The binder covers a stretch of beta sheet on a MoaF-like domain-containing protein from Pseudomonadota. Alanines, leucines, an isoleucine and a phenylalanine make much of this surface nonpolar, with polar and charged side chains among them. Two binder helices lie against it, the first supplying most of the contacts.

Target sequence: MTMSLDRFPVGMKMDVSYPEFQVSLTLLSTTQLKFEIREGPFARAEVVDIDVLPLGNGLFAVSWQEKNGAAVASIQDHDRHLVHSFAALSSGELRRMTGTFTITRPSDVAGDEGARSQPVLNVANHQQTETRHG

Starting binder: NPEEEEERLRLRLVILAIAILREIWREYGKEAFEEALERILEEMGPKMSEEQYEFFIEEVAKIIEEMEQ

Predicted structure:
């Protein structure tokens, strides 16, 4: 079992903005996340096994291997919301990217009613029951 | 060969750790680098072969020499 990671609750979502693309990360379990790049030439999604290591000074290392053979490690700065990522490709090439991120925690998604969330209007009868936008 | 695949992955992880450490010194300074190094060695050191450990230490020494110029 990894060290206790109160900053990484299951269900946490990170939206990362790099200069060339954006990626969404969702923590599916203590050892897996899904990354999604929704548009552009790098569009893809994958569920990966991760390791998270606290490095001190508000920094966390997060690493995984992708199906294409790349190994990825990121330094996540949770104080400044900066991420420095490295991909070691199977070709031997090392790529480096720096971006920013925002975090959505499970408590925010689960509807903390005391946190200015408006009540959901999808009550039993003829109120809207879902938001759908094609 | 599964053993060769696993060894190649470990080498990539060592290379990534070196890149991370260089970036930490560059962006956060020597003290942050030293703390991160200690934590990375504690986590990864037992998993490295003797050859990988020697390579890692040599590369860390190069980072220190470069950054203190």
């Amino acid at each position: 079992m990894t060290m206790s990671l109160d900053r990484f609750p299951v269900g946490m979502k990170m939206d990362v903005s790099y200069p060339e693309f954006q990626v969404s990360l969702t923590l599916l379990s203590t050892t897996q996340l899904k990354f999604e790049i929704r548009e552009g030439p790098f569009a893809r999604a994958e569920v990966v096994d991760i390791d998270v290591l606290p490095l001190g000074n508000g920094l966390f290392a997060v690493s995984w291997q992708e199906k294409n053979g790349a190994a990825v490690a990121s330094i996540q700065d949770h104080d400044r919301h900066l991420v420095h990522s490295f991909a070691a490709l199977s070709s031997g090439e090392l790529r480096r990217m720096t971006g920013t991120f925002t975090i959505t925690r499970p408590s925010d998604v689960a509807g903390d009613e005391g946190a200015r969330s408006q009540p959901v209007l999808n009550v039993a009868n003829h109120q809207q029951t879902e938001t759908r936008h094609g | 060969n599964p053993e060769e695949e696993e060894e190649r992955l470990r080498l990539r992880l060592v290379i990534l750790a070196i890149a991370i450490l260089r970036e930490i010194w560059r962006e956060y300074g020597k003290e942050a680098f030293e703390e991160a190094l200690e934590r990375i060695l504690e986590e990864m050191g037992p998993k490295m072969s003797e050859e990988q450990y020697e390579f890692f230490i040599e590369e860390v020494a190069k980072i220190i020499e470069e950054m203190e110029q």

All structures here are computed, and each outcome is an assessment of the modelled interface rather than a measurement. Each mutant edits the incumbent, the best binder so far, which at first is the starting design.

What happens with Glu23Phe + Arg26Gln + Glu43Leu? The result is a large predicted loss. Gln26 removes a positive charge near the target's Arg96, and Leu43 keeps the contact with target Leu53. Phe23, however, cannot make Glu23's salt bridge to Arg96 or hydrogen bond to target His84, which probably outweighs any relief from repulsion.

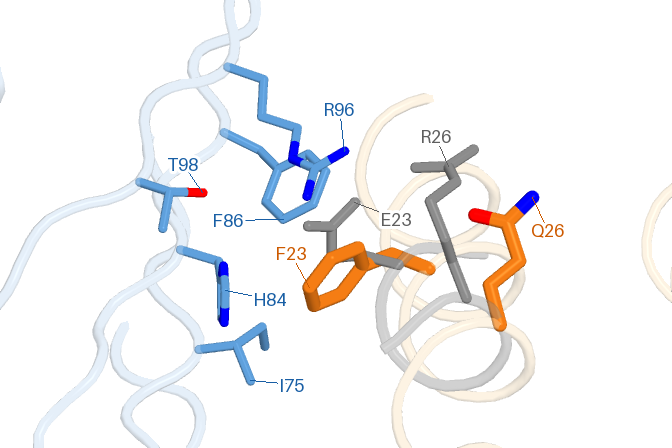
Glu23Phe + Arg26Gln near target His84, Phe86 and Arg96, with old side chains gray, new ones orange and target residues blue. These views use one predicted model apiece and draw its polar contacts as dashes; the text goes by what most predictions agree on, which may be fewer bonds.

How does Leu13Arg + Leu16Ala + Glu35Arg fare? It is predicted to strengthen binding and becomes the incumbent. Leu13 has no steady partner, whereas Arg13 forms a salt bridge with target Asp51 and a hydrogen bond with target Ser63. Ala16 only grazes the nonpolar patch that leucine rests on, and Arg35 moves a hydrogen bond from the target's Asn57 to its Leu55 backbone. The smaller residue 16 may let the helix settle, but no edit is isolated.

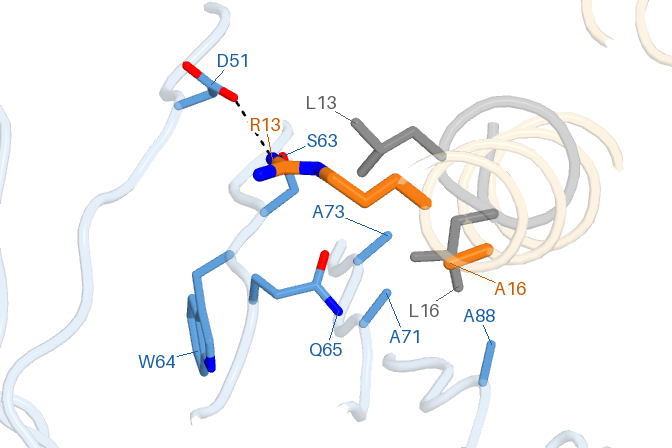
Leu13Arg + Leu16Ala with target Asp51, Ser63, Gln65 and Ala71.

What about Ile20Ala + Trp25Tyr + Arg35Ile? Predicted binding is about unchanged, so the incumbent stays. Ala20 keeps the target's Ile75 but lets go of its Ala73, Ser74 and Phe86. Ile35 trades a hydrogen bond for nonpolar contact with target Met3 and Leu55, perhaps compensating. Neither residue at 25 steadily touches the target.

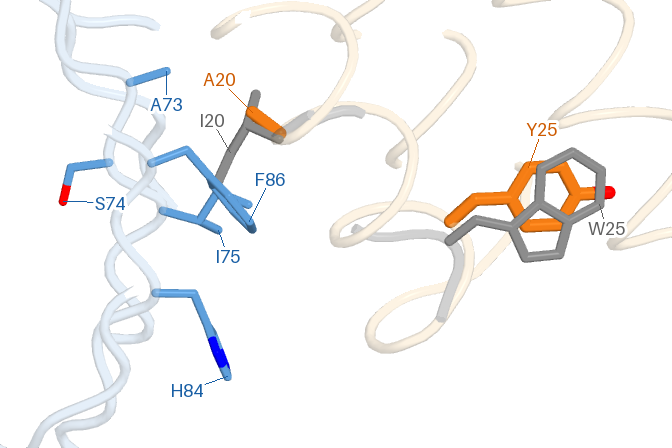
Ile20Ala + Trp25Tyr with target Ala73, Ile75 and Phe86.

Where does Ala16Val + Ile20His + Ala36Gly lead? To a large predicted loss, with no reliable placement of the binder and so no contacts to read. Plausibly, polar histidine suits the target's Ile75 and Phe86 poorly, while valine and glycine are both less favorable in a helix than alanine.

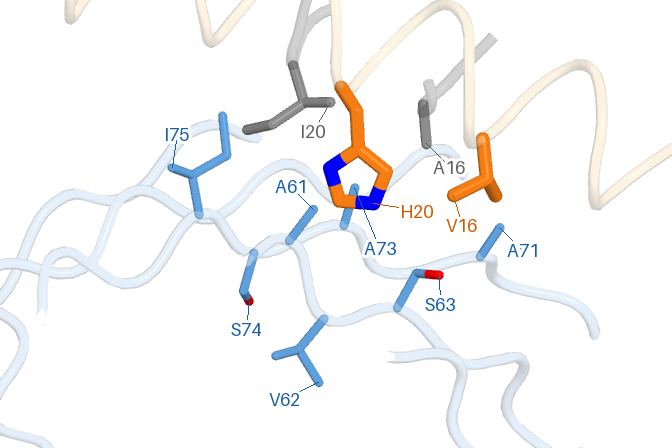
Ala16Val + Ile20His with target Ala71, Ala73 and Ile75.

What would you expect of Ile15Leu + Glu27Tyr + Ile40Tyr? It is predicted to weaken binding. The tyrosines lie against target His84 and Leu53, but Leu15 loses isoleucine's contact with target Ala88. The binder shifts, and its Leu9 and Arg12 release target Gly69, which may cost more than the rings add.

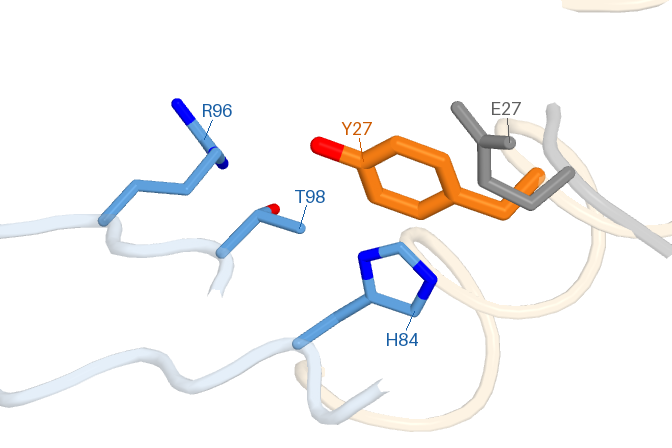
Glu27Tyr beside target His84, Arg96 and Thr98.

And Ala16Lys + Ala19Leu + Ile20Val? The predicted loss is large. Lys16 brings a long, charged side chain against target Ser63 and Ala73, neither of which can balance its charge. Leu19 loses target Leu94, and Val20 retains only target Ile75. The binder moves, possibly because its first helix is crowded off its seat.

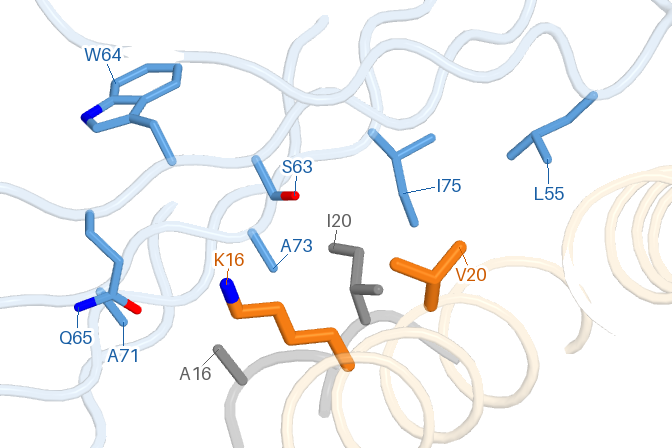
Ala16Lys + Ile20Val with target Ser63, Ala73 and Ile75.

What does Ala32Arg + Arg35Gln + Arg39Val do? It is predicted to weaken binding sharply. Arg32 and Gln35 meet target Asn57, and Val39 rests on target Leu53 and Leu55. Gone are the old arginines' hydrogen bonds to the target backbone at Pro54 and Leu55, and the binder shifts, suggesting that these bonds help position the second helix.

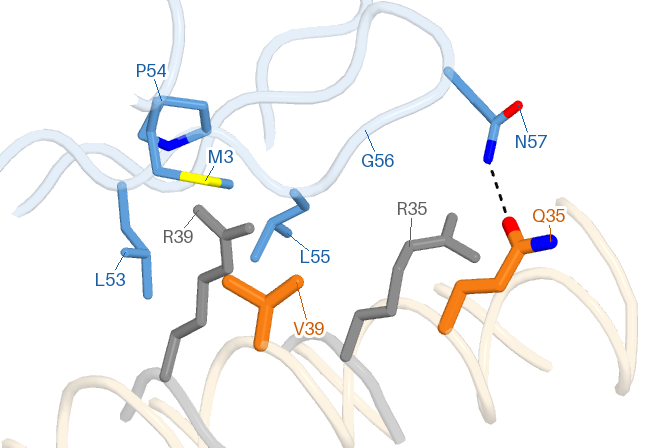
Arg35Gln + Arg39Val with target Leu53, Pro54, Leu55 and Asn57.

How does the interface take Ala19Val + Tyr28Glu + Ala32Tyr? With a large predicted loss, and the binder's position becomes uncertain. In the incumbent, Tyr28 covers target Leu59 and hydrogen-bonds to target Asp77. Glutamate would remove the ring and might repel that aspartate, though added bulk at 19 or 32 could also matter.

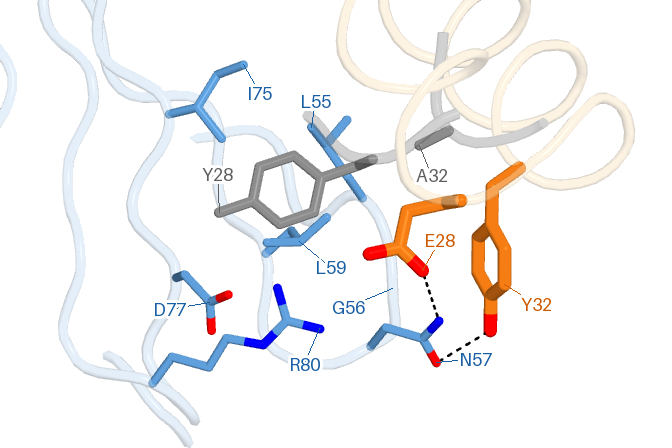
Tyr28Glu + Ala32Tyr with target Leu55, Leu59 and Asp77.

What follows from Arg12Ile + Glu23Phe + Glu27Thr? Binding is predicted to be much weaker, and no trustworthy arrangement emerges. Isoleucine cannot supply Arg12's side-chain hydrogen bond to the target's Gly69 backbone, nor phenylalanine Glu23's polar links. Losing anchors at both ends of the helix's contact stretch is a likely cause.

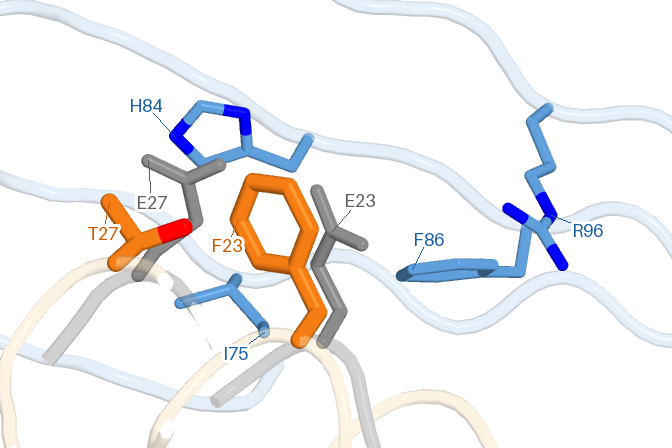
Glu23Phe + Glu27Thr with target His84, Phe86 and Arg96.

Which way does Ala19Ser + Ile24Val + Tyr28Arg go? It gives a predicted loss. Arg28 forms a salt bridge with target Asp77 but also approaches the target's positive Arg80. Val24 adds target Leu59, while Ser19 loses target Leu94. The new charge pair may be offset by its surroundings, particularly as binder Glu27 now sits near Asp77 too.

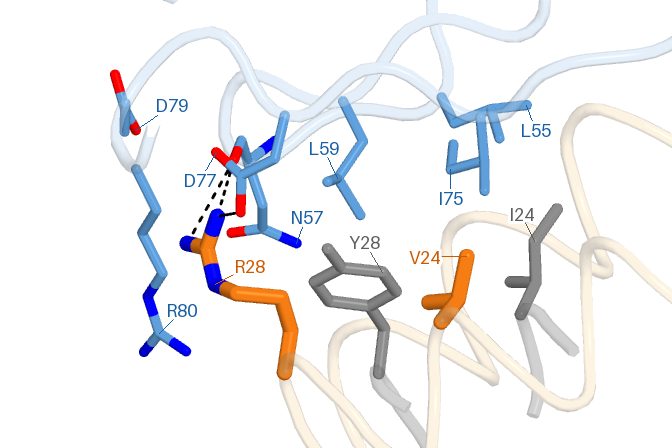
Ile24Val + Tyr28Arg with target Leu59, Asp77 and Arg80.

What comes of Arg8Tyr + Ala32Asn + Arg39His? A predicted gain, and this mutant becomes the incumbent. Asn32 rests on target Leu55. His39 gives up the bond to target Pro54, keeps target Leu53 and hydrogen-bonds to target Asp51, which loses its salt bridge with binder Arg13. Tyr8 has no steady partner, so the second-helix edits are the likelier contributors.

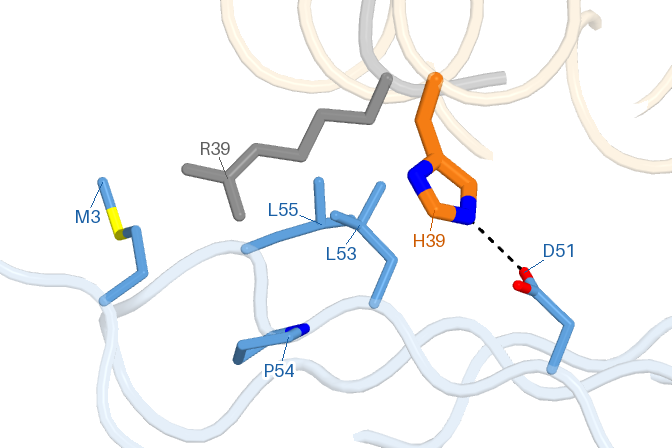
Arg39His with target Asp51, Leu53 and Pro54.

How does Arg13Leu + Asn32Ala + Arg35Glu compare? It is predicted to weaken binding greatly. Leu13 still touches target Ala71 but cannot hydrogen-bond to target Ser63. Residues 32 and 35 both leave target Leu55, with Glu35 bonding to target Asn57 instead. All three edits restore starting residues, so at least one of the replacements appears to matter.

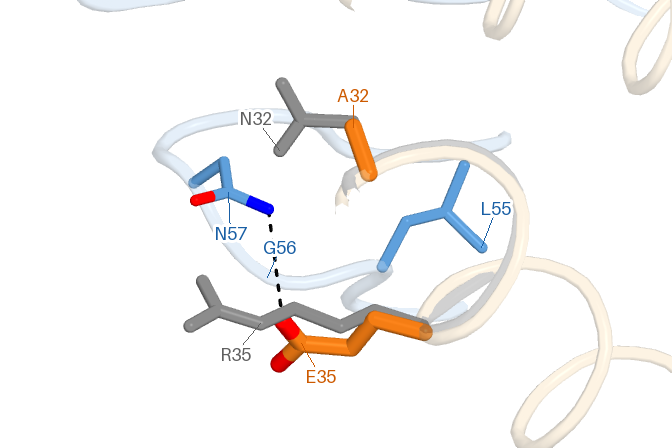
Asn32Ala + Arg35Glu near target Leu55 and Asn57, with the old binder overlaid on the new pose.

What is the effect of Leu9Val + Arg12Ile + Arg13Lys? A large predicted loss. The shorter Val9 scarcely reaches target Gln65, and Ile12 forfeits the hydrogen bond to target Gly69. Lys13 pairs with target Asp51 but drops arginine's contacts with target Ser63, Gln65 and Ala71. A salt bridge apparently cannot replace this network.

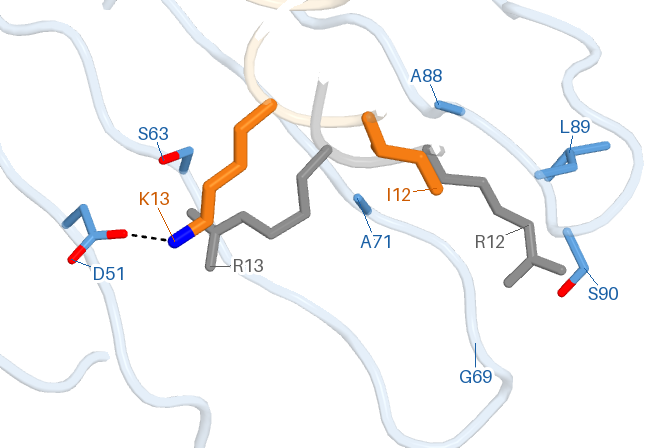
Arg12Ile + Arg13Lys with target Asp51, Ser63, Gly69 and Ala88.

What should we expect from Arg12Lys + Ala16Leu + Ile20Tyr? Predicted binding falls steeply. Lys12 keeps the bond to target Gly69 but leaves the target's Ala88 through Ser90. Leu16 and Tyr20 touch the sheet broadly, yet binder Arg13 loses target Gln65 and Ala71. Central bulk may disturb its neighbors, though the contacts explain the size of the loss poorly.

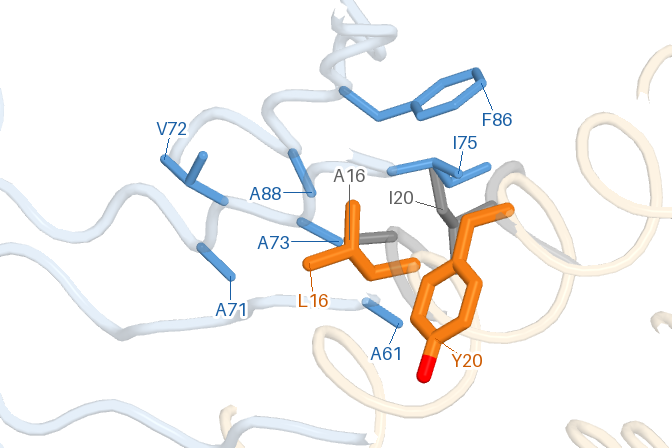
Ala16Leu + Ile20Tyr with target Ala71, Ala73, Ile75 and Phe86.

How about Arg13Trp + Glu27Ser + Asn32Trp? This brings a large predicted loss, without a dependable model of the complex. The tryptophans may be too bulky where Arg13 meets target Ser63 and Asn32 meets target Leu55, and serine may fall short of target His84.

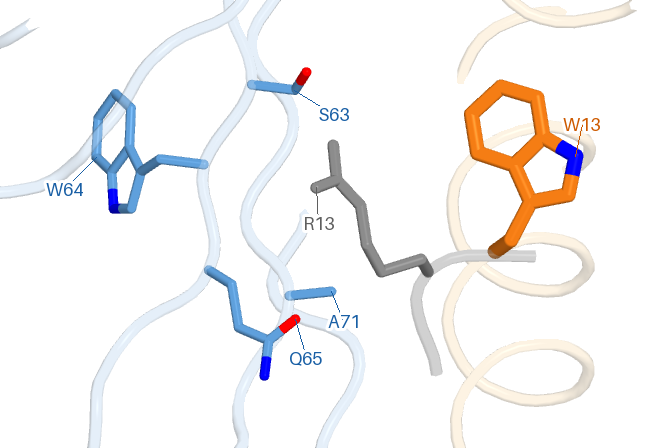
Arg13Trp with target Ser63, Gln65 and Ala71.

Where does Ala16Glu + Ala19Val + Glu27Ala land? It is predicted to weaken binding substantially. Glu16 hydrogen-bonds to target Ser63, but Val19 loses target Leu94 and Ala27 hardly reaches target His84. The binder shifts and its Leu9 and Arg12 release target Gly69, as in the Lys16 mutant. Similar behavior with opposite charges suggests a problem of size at 16 or 19.

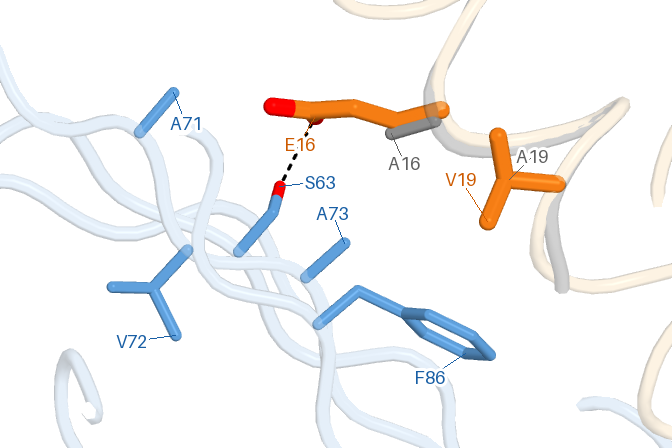
Ala16Glu + Ala19Val near target Ser63, Ala73 and Phe86, with the old binder overlaid on the new pose.

The best design overall carries Leu13Arg + Leu16Ala + Glu35Arg and Arg8Tyr + Ala32Asn + Arg39His. Together they give a large predicted gain over the start, with a confidently modelled interface.

Final binder: NPEEEEEYLRLRRVIAAIAILREIWREYGKENFERALEHILEEMGPKMSEEQYEFFIEEVAKIIEEMEQ

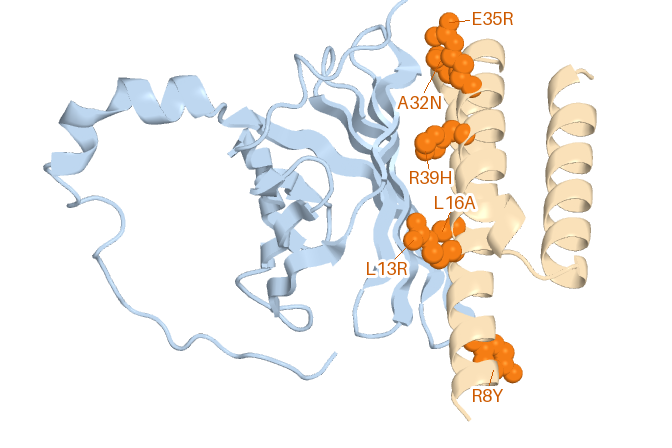
The final complex, with the target pale blue, the binder pale orange and side chains that differ from the start as orange spheres.

So what does this target want? Because the edits come in groups, preferences at single positions are inferences. At the center of the first helix, the predictions favor small, nonpolar residues: alanine at 16 over target Ala71, and at 19 over target Phe86 and Leu94. Binder Ile20 covers target Ala73 and Ile75, though alanine is tolerated there in one combination.

Around this center, they favor well-placed hydrogen bonds. At one end, binder Leu9, Arg12 and Arg13 engage the target's Gln65, Gly69 and Ser63. At the other, acidic Glu23 meets target His84 and Arg96, and aromatic Tyr28 meets target Asp77. On the second helix, polar Asn32, Arg35 and His39 follow the target strand from Leu55 to Asp51. The predictions disfavor bulk or charge at 16, larger residues at 19, rings at 20, charge at 28, and nonpolar replacements at 12, 13 and 23.